# Side-chain changes in a nanobody against an MtnX-like phosphatase

The target, an MtnX-like HAD-IB family phosphatase from Bacillota: MKNLEDLNNTVVLSDFDGTITTFDTNTRLFDRLAEREYIEKLRERYRNGEIDLKTLFNLHFSNVSLSEDQYLDYILNEVELQKGFKRFYNNLKDQNIPFSIVSGGFETGIKPFLKKHGFEEIPIYANKLIFDGDRVKVEYYDEEYLSHVIDEDHYVDCKVEILKDYRKRYDNIIFLGDGSTDIHVAEKVDILFAKDYLEEYCIQKNIDYIGWEDFDDINEWFKK

The starting nanobody: EVQLVESGGGLVQPGGSLRLSCAASGFKLSVFDMSWVRQAPGKGLEWIGVIESPGYTFYNPSLKSLVTISRDNSKNTLYLQMNSLRAEDTATYYCARKDFGGFGFDIEDFDIWGQGTTVTVSS

Backbone model:
């Protein structure tokens, strides 16, 4: 892991769900709404090779009844900002360090959430939810990227491709993450902040990382 | 230290019920897919089922009507409820954590195993 005494030409990229928020917002919402037996059958079909990962994902969303108003009400009233994020972001701004969100989640919720908390200028790279009454489906960030970076057994979001684009402009990339989709960038960044699933992955694979629970831990690191 | 410790095994009469526990330490059980596996005396490993991180459960079809996997995230503990036990259910029961990556699971895909707890079903 790189020891940065000078943060010149550095960008911070961050996952959203479980990183900037206190929990995985999409899993919590869609599990609340799902017909459990239907979802269990879909996942069994995926494991048996009857449907691919993209089909599983799309069929999961087509099963739920959710209006845009209900979704935004959930996002704005039940989703919690991770402790210390405001101070963290203001510190990055004071140091002129760019910050962007790269997420397998949905700009449709991330953007209003950020606006509510005063962070609407943060760039977001994510999918979108498209609503038609109570029906919802996913608009993927870039179908070409998705087809290019998808692991055969895993849904892989835009993170790897966005990281490659940032690497063209920045010498140092700091990544903040927590989850299973973050494992694909774990060895591609200069400094990795990892917790939960991602931290365990790093321990088992002997990947250098900095552990964290909330942004006060990350703020302490930056004081050096 | 990552560790899984099973408990709750013992002697039970045919037709009885038993709940096994698996206490996890060193990691958050709720962020992983967790399975129960058993080994009857002189037999190979038999996969019982899994509870996935979001909470979805899947079972070996031959055991589906006899078992229920659940968890208590506040206690970091996995459970196996077994009902209508028969002599053929006599086995050592293990909990196991799924290795990283992928949505599917095979028995060789588990990276952390408990030491097991023995259930004996005897009249």

The site is mostly helical. The nanobody's CDR1 loop meets the target's acidic Asp196 and Glu200, CDR2 lies against a charged stretch from Asp31 to Arg47, and CDR3 reaches target Tyr46, Tyr197 and Tyr201. Numbering is sequential along each chain.

All structures and binding effects here are computed, not measured. Each variant is built on and compared with the best design so far, the incumbent.

## Y56N and G101Q

Q: Binder Tyr56 hydrogen-bonds to target Asp31 and rests against Arg36, Ile39, Glu40 and Arg43, while Gly101 grazes target Tyr197. What do asparagine and glutamine do in their places?

A: Predicted affinity falls, and the starting design stays. The variant cannot be placed reliably, but losing the ring's broad contact may contribute.

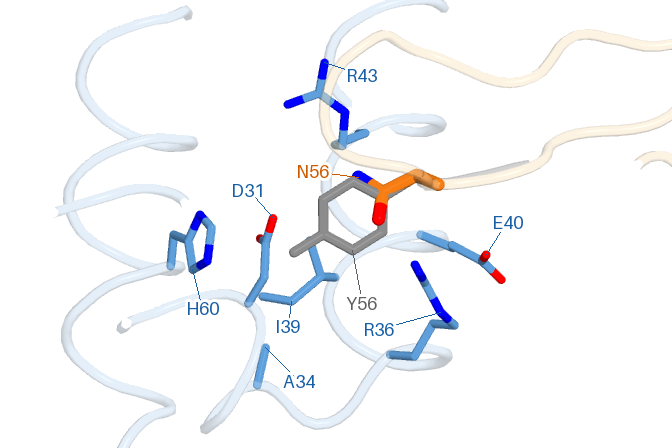
Y56N laid onto the earlier pose, with the old side chain gray, the new one orange and target residues, including Asp31 and Arg36, blue. Here and below, any dashes link polar atoms that lie close in one sampled model; the discussion ignores those that don't recur across predictions.

## K28R and P54N

Q: Binder Lys28 forms a salt bridge with target Asp196, and Pro54 touches target Thr27. How do arginine and asparagine compare?

A: The modelled interaction gets much stronger, making this the incumbent. Arg28 bridges to target Asp196, Glu199 and Glu200 and adds backbone hydrogen bonds, probably because its broad guanidinium group suits clustered acids. Asn54 keeps the Thr27 contact and hydrogen-bonds to target Asp31. The pose also shifts, pairing binder Lys64 with target Glu40, and neither change can take sole credit.

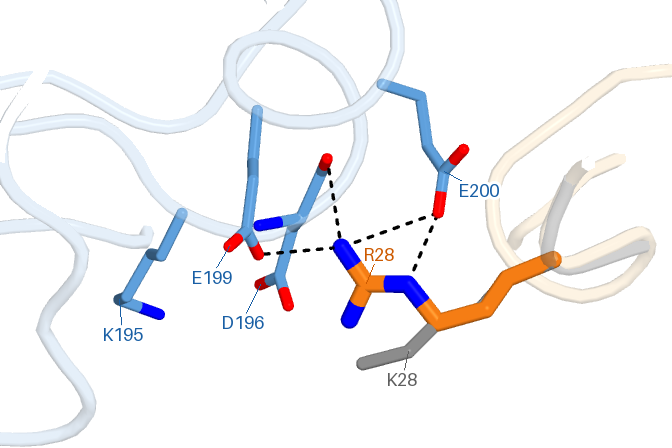
K28R beside target Asp196, Glu199 and Glu200, with the old binder laid onto the new pose.

## E52I and D111E

Q: Binder Glu52 pairs with target Arg43 but sits near the like-charged Asp31. Binder Asp111 has no steady partner. What if they become isoleucine and glutamate?

A: Predicted affinity drops sharply. Neither new residue holds a contact, suggesting that the lost salt bridge outweighs any relief from repulsion.

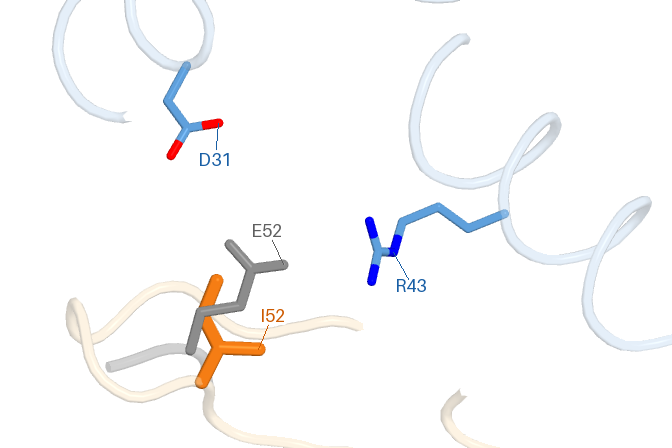
E52I near target Asp31 and Arg43.

## R97Q and G101Y

Q: In CDR3, Arg97 hydrogen-bonds to target Gln204, and the Gly101 backbone to target Tyr197. What happens with glutamine and tyrosine?

A: The pair is computed to be highly unfavorable, with no dependable pose. Glutamine may fall short of its partner, or tyrosine may restrict a loop that needs glycine's flexibility.

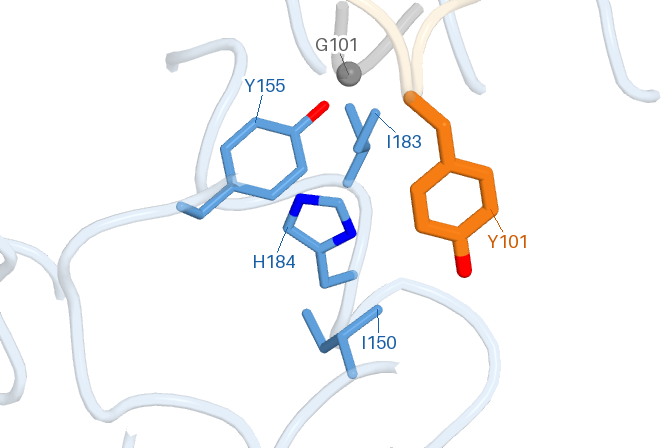
G101Y near target Tyr155, Ile183 and His184.

## F100M and G101A

Q: Binder Phe100 nestles among target Tyr197, Glu200, Tyr201 and Gln204, beside Gly101's backbone bond. How do methionine and alanine fare?

A: They are expected to reduce affinity greatly. The binding geometry is uncertain, but methionine may fit the target's tyrosines less well than a flat ring, and even alanine limits backbone freedom.

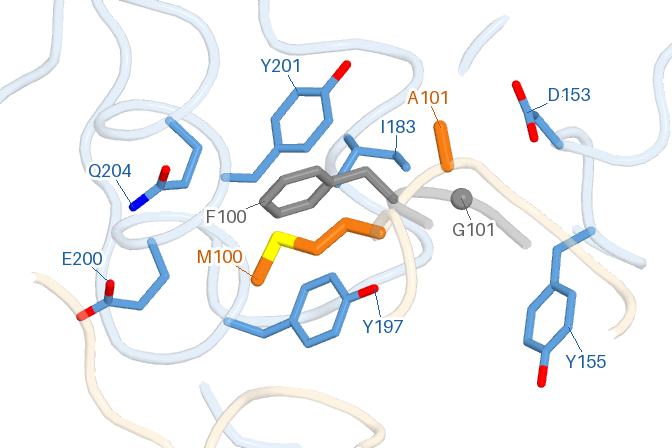
F100M and G101A with target Ile183, Tyr197 and Tyr201.

## G101L and F105Y

Q: Binder Gly101 bonds to target Tyr197, and Phe105 lies against target Arg43 and Arg47. What follows from leucine and tyrosine?

A: The modelled interaction weakens greatly. Leu101 reaches target Ile183, but Tyr105 only skims the arginines. Binder Arg28 loses its salt bridge to target Asp196 and Asn54 leaves target Thr27, so added bulk may unsettle the wider interface.

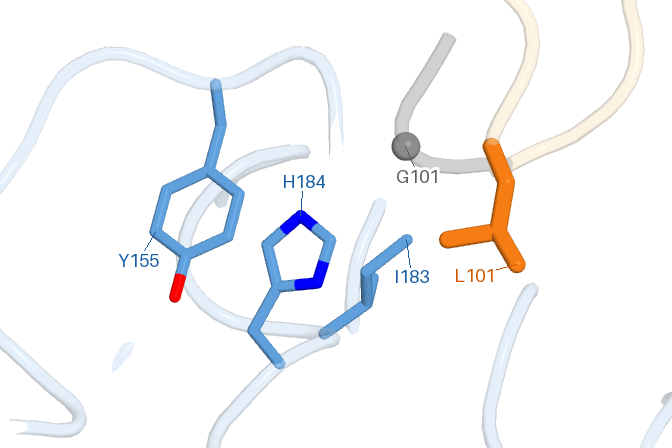
G101L beside target Tyr155, Ile183 and His184.

## F100Y and F103W

Q: Binder Phe100 sits by target Tyr197 and Tyr201, and Phe103 touches target Leu53 and Phe57. What about tyrosine and tryptophan?

A: Predicted affinity falls steeply. Both keep their contacts, Tyr100 adds hydrogen bonds to target Gln204 and the Glu200 backbone, and Trp103 reaches target His154. These contacts do not explain the loss.

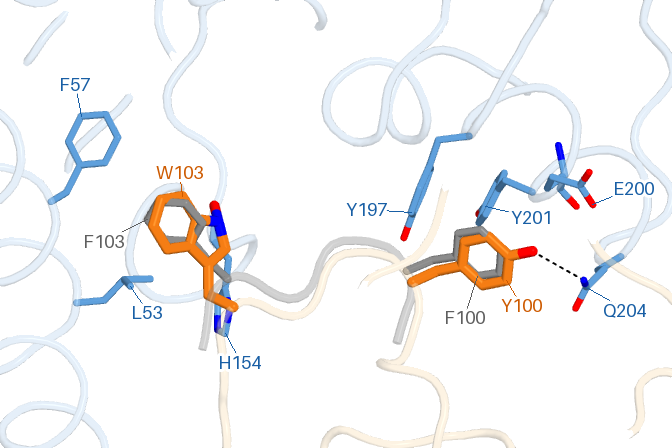
F100Y and F103W with target Leu53, His154, Glu200 and Gln204.

## R28Y and F32W

Q: In CDR1, Arg28 engages the target's acidic cluster, and Phe32 leans on target Tyr197 and Glu200. How do tyrosine and tryptophan perform?

A: A large loss of affinity is predicted, and no clear pose emerges. Tyrosine cannot form salt bridges, and tryptophan may be too bulky.

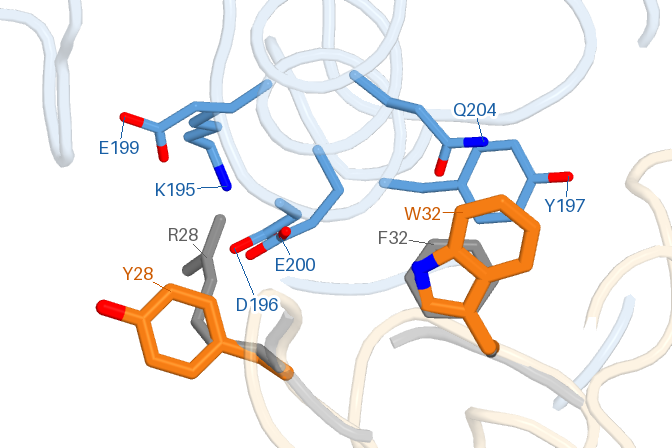
R28Y and F32W laid onto the earlier pose, near target Asp196, Tyr197 and Glu200.

## F105Y and D106N

Q: Binder Phe105 contacts target Arg43 and Arg47, and its neighbor Asp106 just brushes Arg47. What do tyrosine and asparagine bring?

A: Predicted affinity rises, and this variant becomes the incumbent. Both residues touch the target only lightly, and binder Gly101 loses its backbone bond, so the contacts offer no explanation. F105Y also accompanied G101L, which hints that leucine was the liability there.

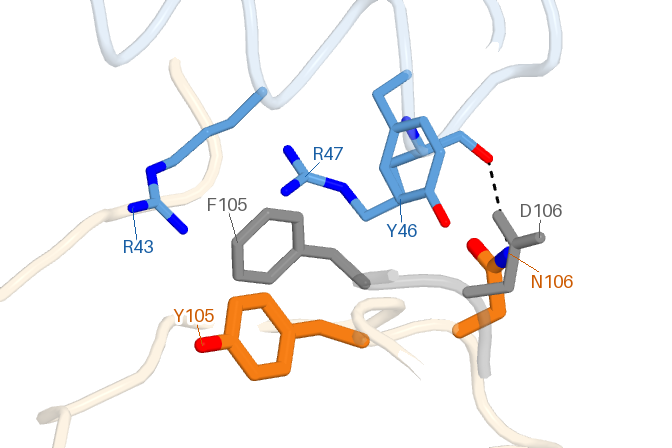
F105Y and D106N near target Arg43, Tyr46 and Arg47.

## F100R and D111N

Q: Binder Phe100 still lies among target Tyr197, Glu200 and Tyr201, while Asp111 grazes target Gln204. What if they become arginine and asparagine?

A: The result is computed to be very unfavorable, with the placement unresolved. Despite the nearby acid, this patch probably prefers a nonpolar ring to a charge that must shed water.

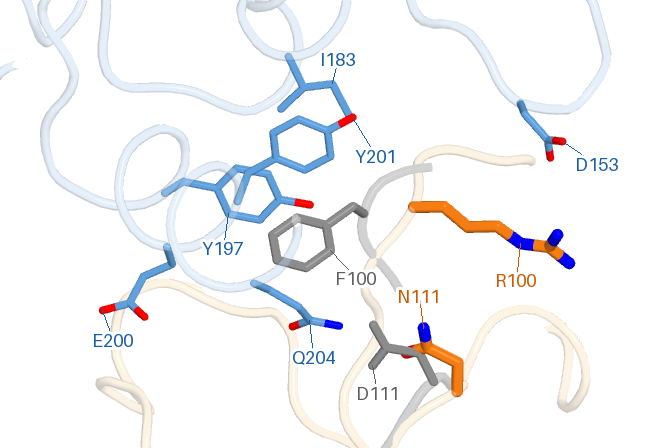
F100R and D111N laid onto the earlier pose, near target Glu200, Tyr201 and Gln204.

## F100Y and G102N

Q: Binder Phe100 rests on the target's tyrosine patch, and Gly102 skirts target Asp153 and His154. How does tyrosine combine with asparagine?

A: The modelled interaction gets far weaker. Tyr100 makes its extra hydrogen bonds again and Asn102 bonds to target His154, but binder Arg28 loses its Asp196 salt bridge and Asn54 its Thr27 contact. The new bonds may come at the expense of fit elsewhere.

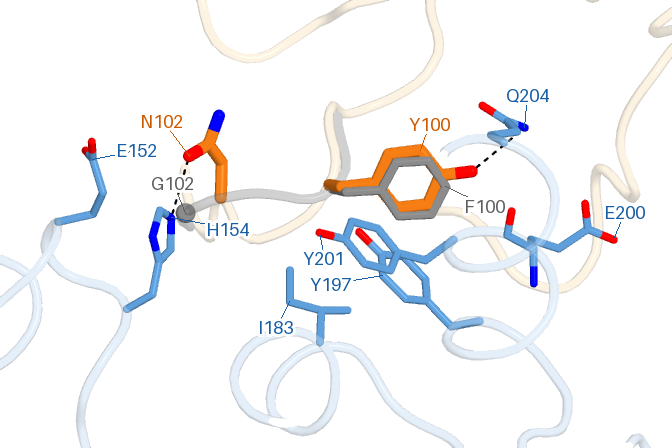
F100Y and G102N with target His154, Glu200 and Gln204.

## Y56Q and F100I

Q: Binder Tyr56 now lies against target Arg36, and Phe100 against the tyrosine patch. What is the effect of glutamine and isoleucine?

A: Predicted affinity falls a long way. No trustworthy pose is available, though removing flat rings from two separate patches plausibly loosens both.

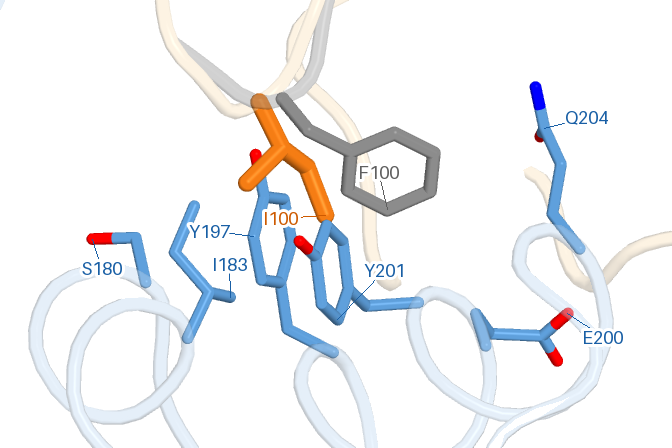
F100I laid onto the earlier pose, beside target Tyr197 and Tyr201.

## F27Y and V31H

Q: Binder Phe27 has only glancing contact with target Glu200, and Val31 sits against target Asp196 and Tyr197. How do tyrosine and histidine fit?

A: Together they are expected to reduce affinity substantially. Tyr27 stays peripheral and His31 hydrogen-bonds to target Glu200, but binder Arg28 loses its bonds to target Asp196 and Glu199. Histidine may be crowding the arginine.

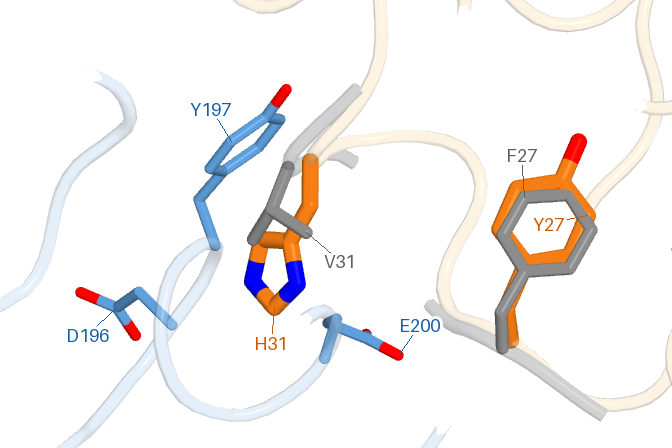
V31H and F27Y near target Asp196, Tyr197 and Glu200.

## Y56F and F103Y

Q: Binder Tyr56 touches target Arg36, and Phe103 now meets target Tyr46, Leu53 and Leu56. What if the first loses a hydroxyl and the second gains one?

A: Predicted affinity is about the same, so the incumbent stays. Both rings keep their partners, and Phe56 also touches target Asp31. The rings seem to matter more than the hydroxyls, although opposing effects could cancel.

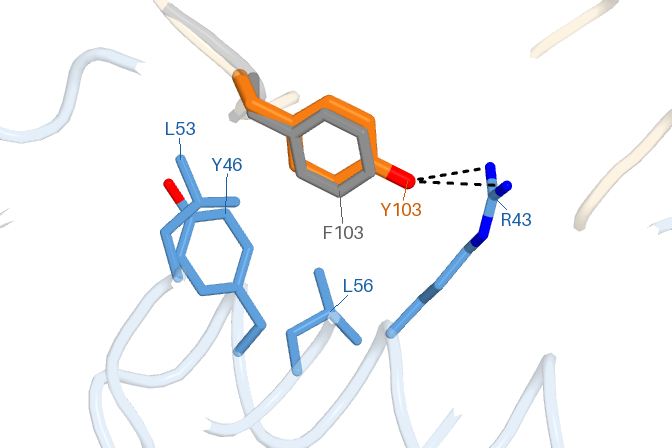
F103Y beside target Tyr46, Leu53 and Leu56.

## R97L and F100Y

Q: Binder Arg97 hydrogen-bonds to target Gln204, at the edge of the patch that Phe100 covers. What do leucine and tyrosine do?

A: They are computed to be strongly unfavorable, leaving the pose in doubt. Leucine's side chain cannot hydrogen-bond, and tyrosine's hydroxyl may be costly to bury.

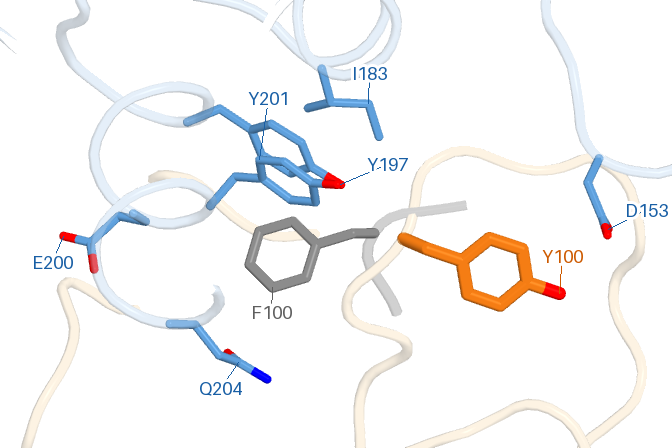
F100Y laid onto the earlier pose, near target Tyr197, Tyr201 and Gln204.

## F27Y and R28G

Q: Binder Phe27 skims target Glu200, while Arg28 pairs with target Asp196, Glu199 and Glu200. What happens with tyrosine and glycine?

A: Predicted affinity plunges. Tyr27 remains marginal and Gly28 has no lasting contact. Binder Arg97 picks up a salt bridge to target Glu200, apparently too little to replace the lost network.

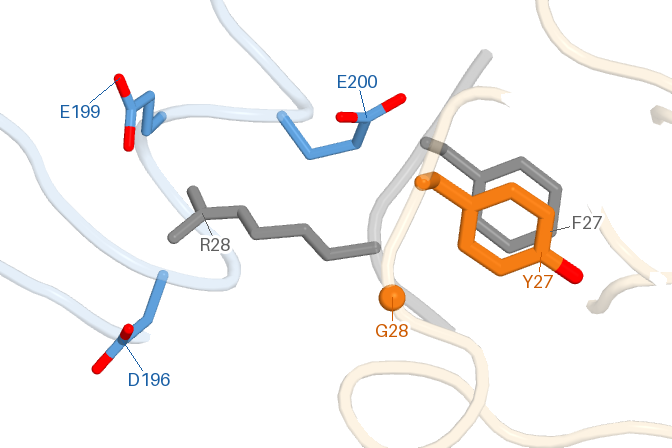
R28G and F27Y with target Asp196, Glu199 and Glu200.

## Y56G and F58T

Q: In CDR2, Tyr56 rests on target Arg36, and Phe58 covers target Ile39, Glu40 and Arg43. How do glycine and threonine compare?

A: The modelled interaction gets weaker. Gly56 hardly reaches Arg36, while Thr58 touches Glu40 and hydrogen-bonds to Arg43. Binder Phe103 also leaves target Tyr46. The new bond probably cannot repay the lost aromatic surface.

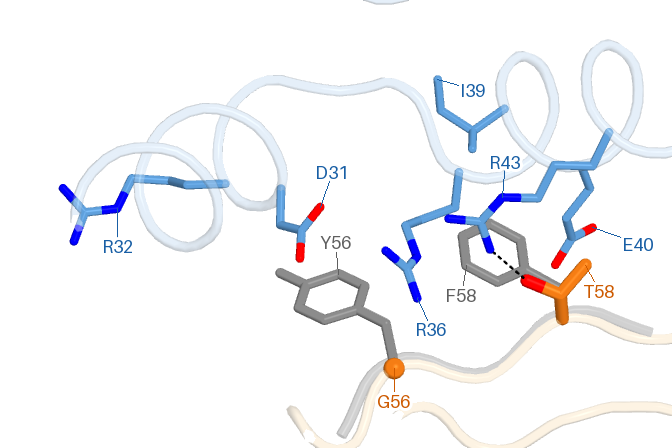
F58T and Y56G near target Arg36, Ile39, Glu40 and Arg43.

## The resulting design: K28R, P54N, F105Y and D106N

The best design overall, with predicted affinity far above the start: EVQLVESGGGLVQPGGSLRLSCAASGFRLSVFDMSWVRQAPGKGLEWIGVIESNGYTFYNPSLKSLVTISRDNSKNTLYLQMNSLRAEDTATYYCARKDFGGFGYNIEDFDIWGQGTTVTVSS

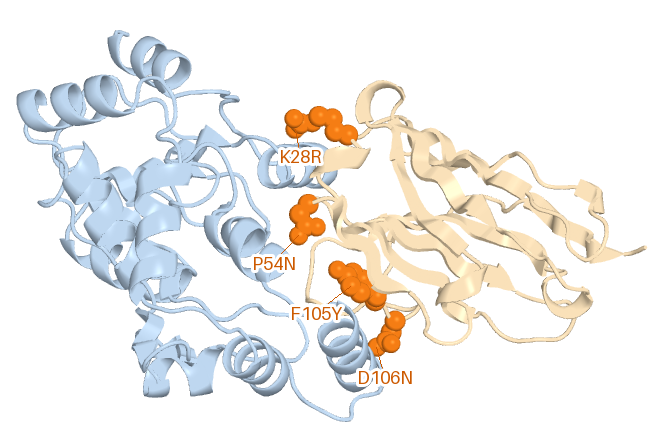
The whole complex, with the target pale blue, the binder pale orange and side chains that differ from the start as orange spheres.

## What this target wants

Because changes come in pairs, single-position preferences are inferences. The predictions favor arginine at binder position 28, facing the target's acidic cluster, with compact Val31 and Phe32 nearby. In CDR2 they favor Glu52 opposite target Arg43, Asn54 bonding to target Asp31, and aromatic rings at 56 and 58.

In CDR3, they favor Phe100 against target Tyr197 and Tyr201, Arg97 reaching target Gln204, and phenylalanine or tyrosine at 103. Tyr105 with Asn106 is also favored, for reasons the contacts leave open.

The predictions argue against replacing binder Phe100, adding side chains at Gly101 or Gly102, and gaining a local hydrogen bond at the cost of Arg28's salt bridges.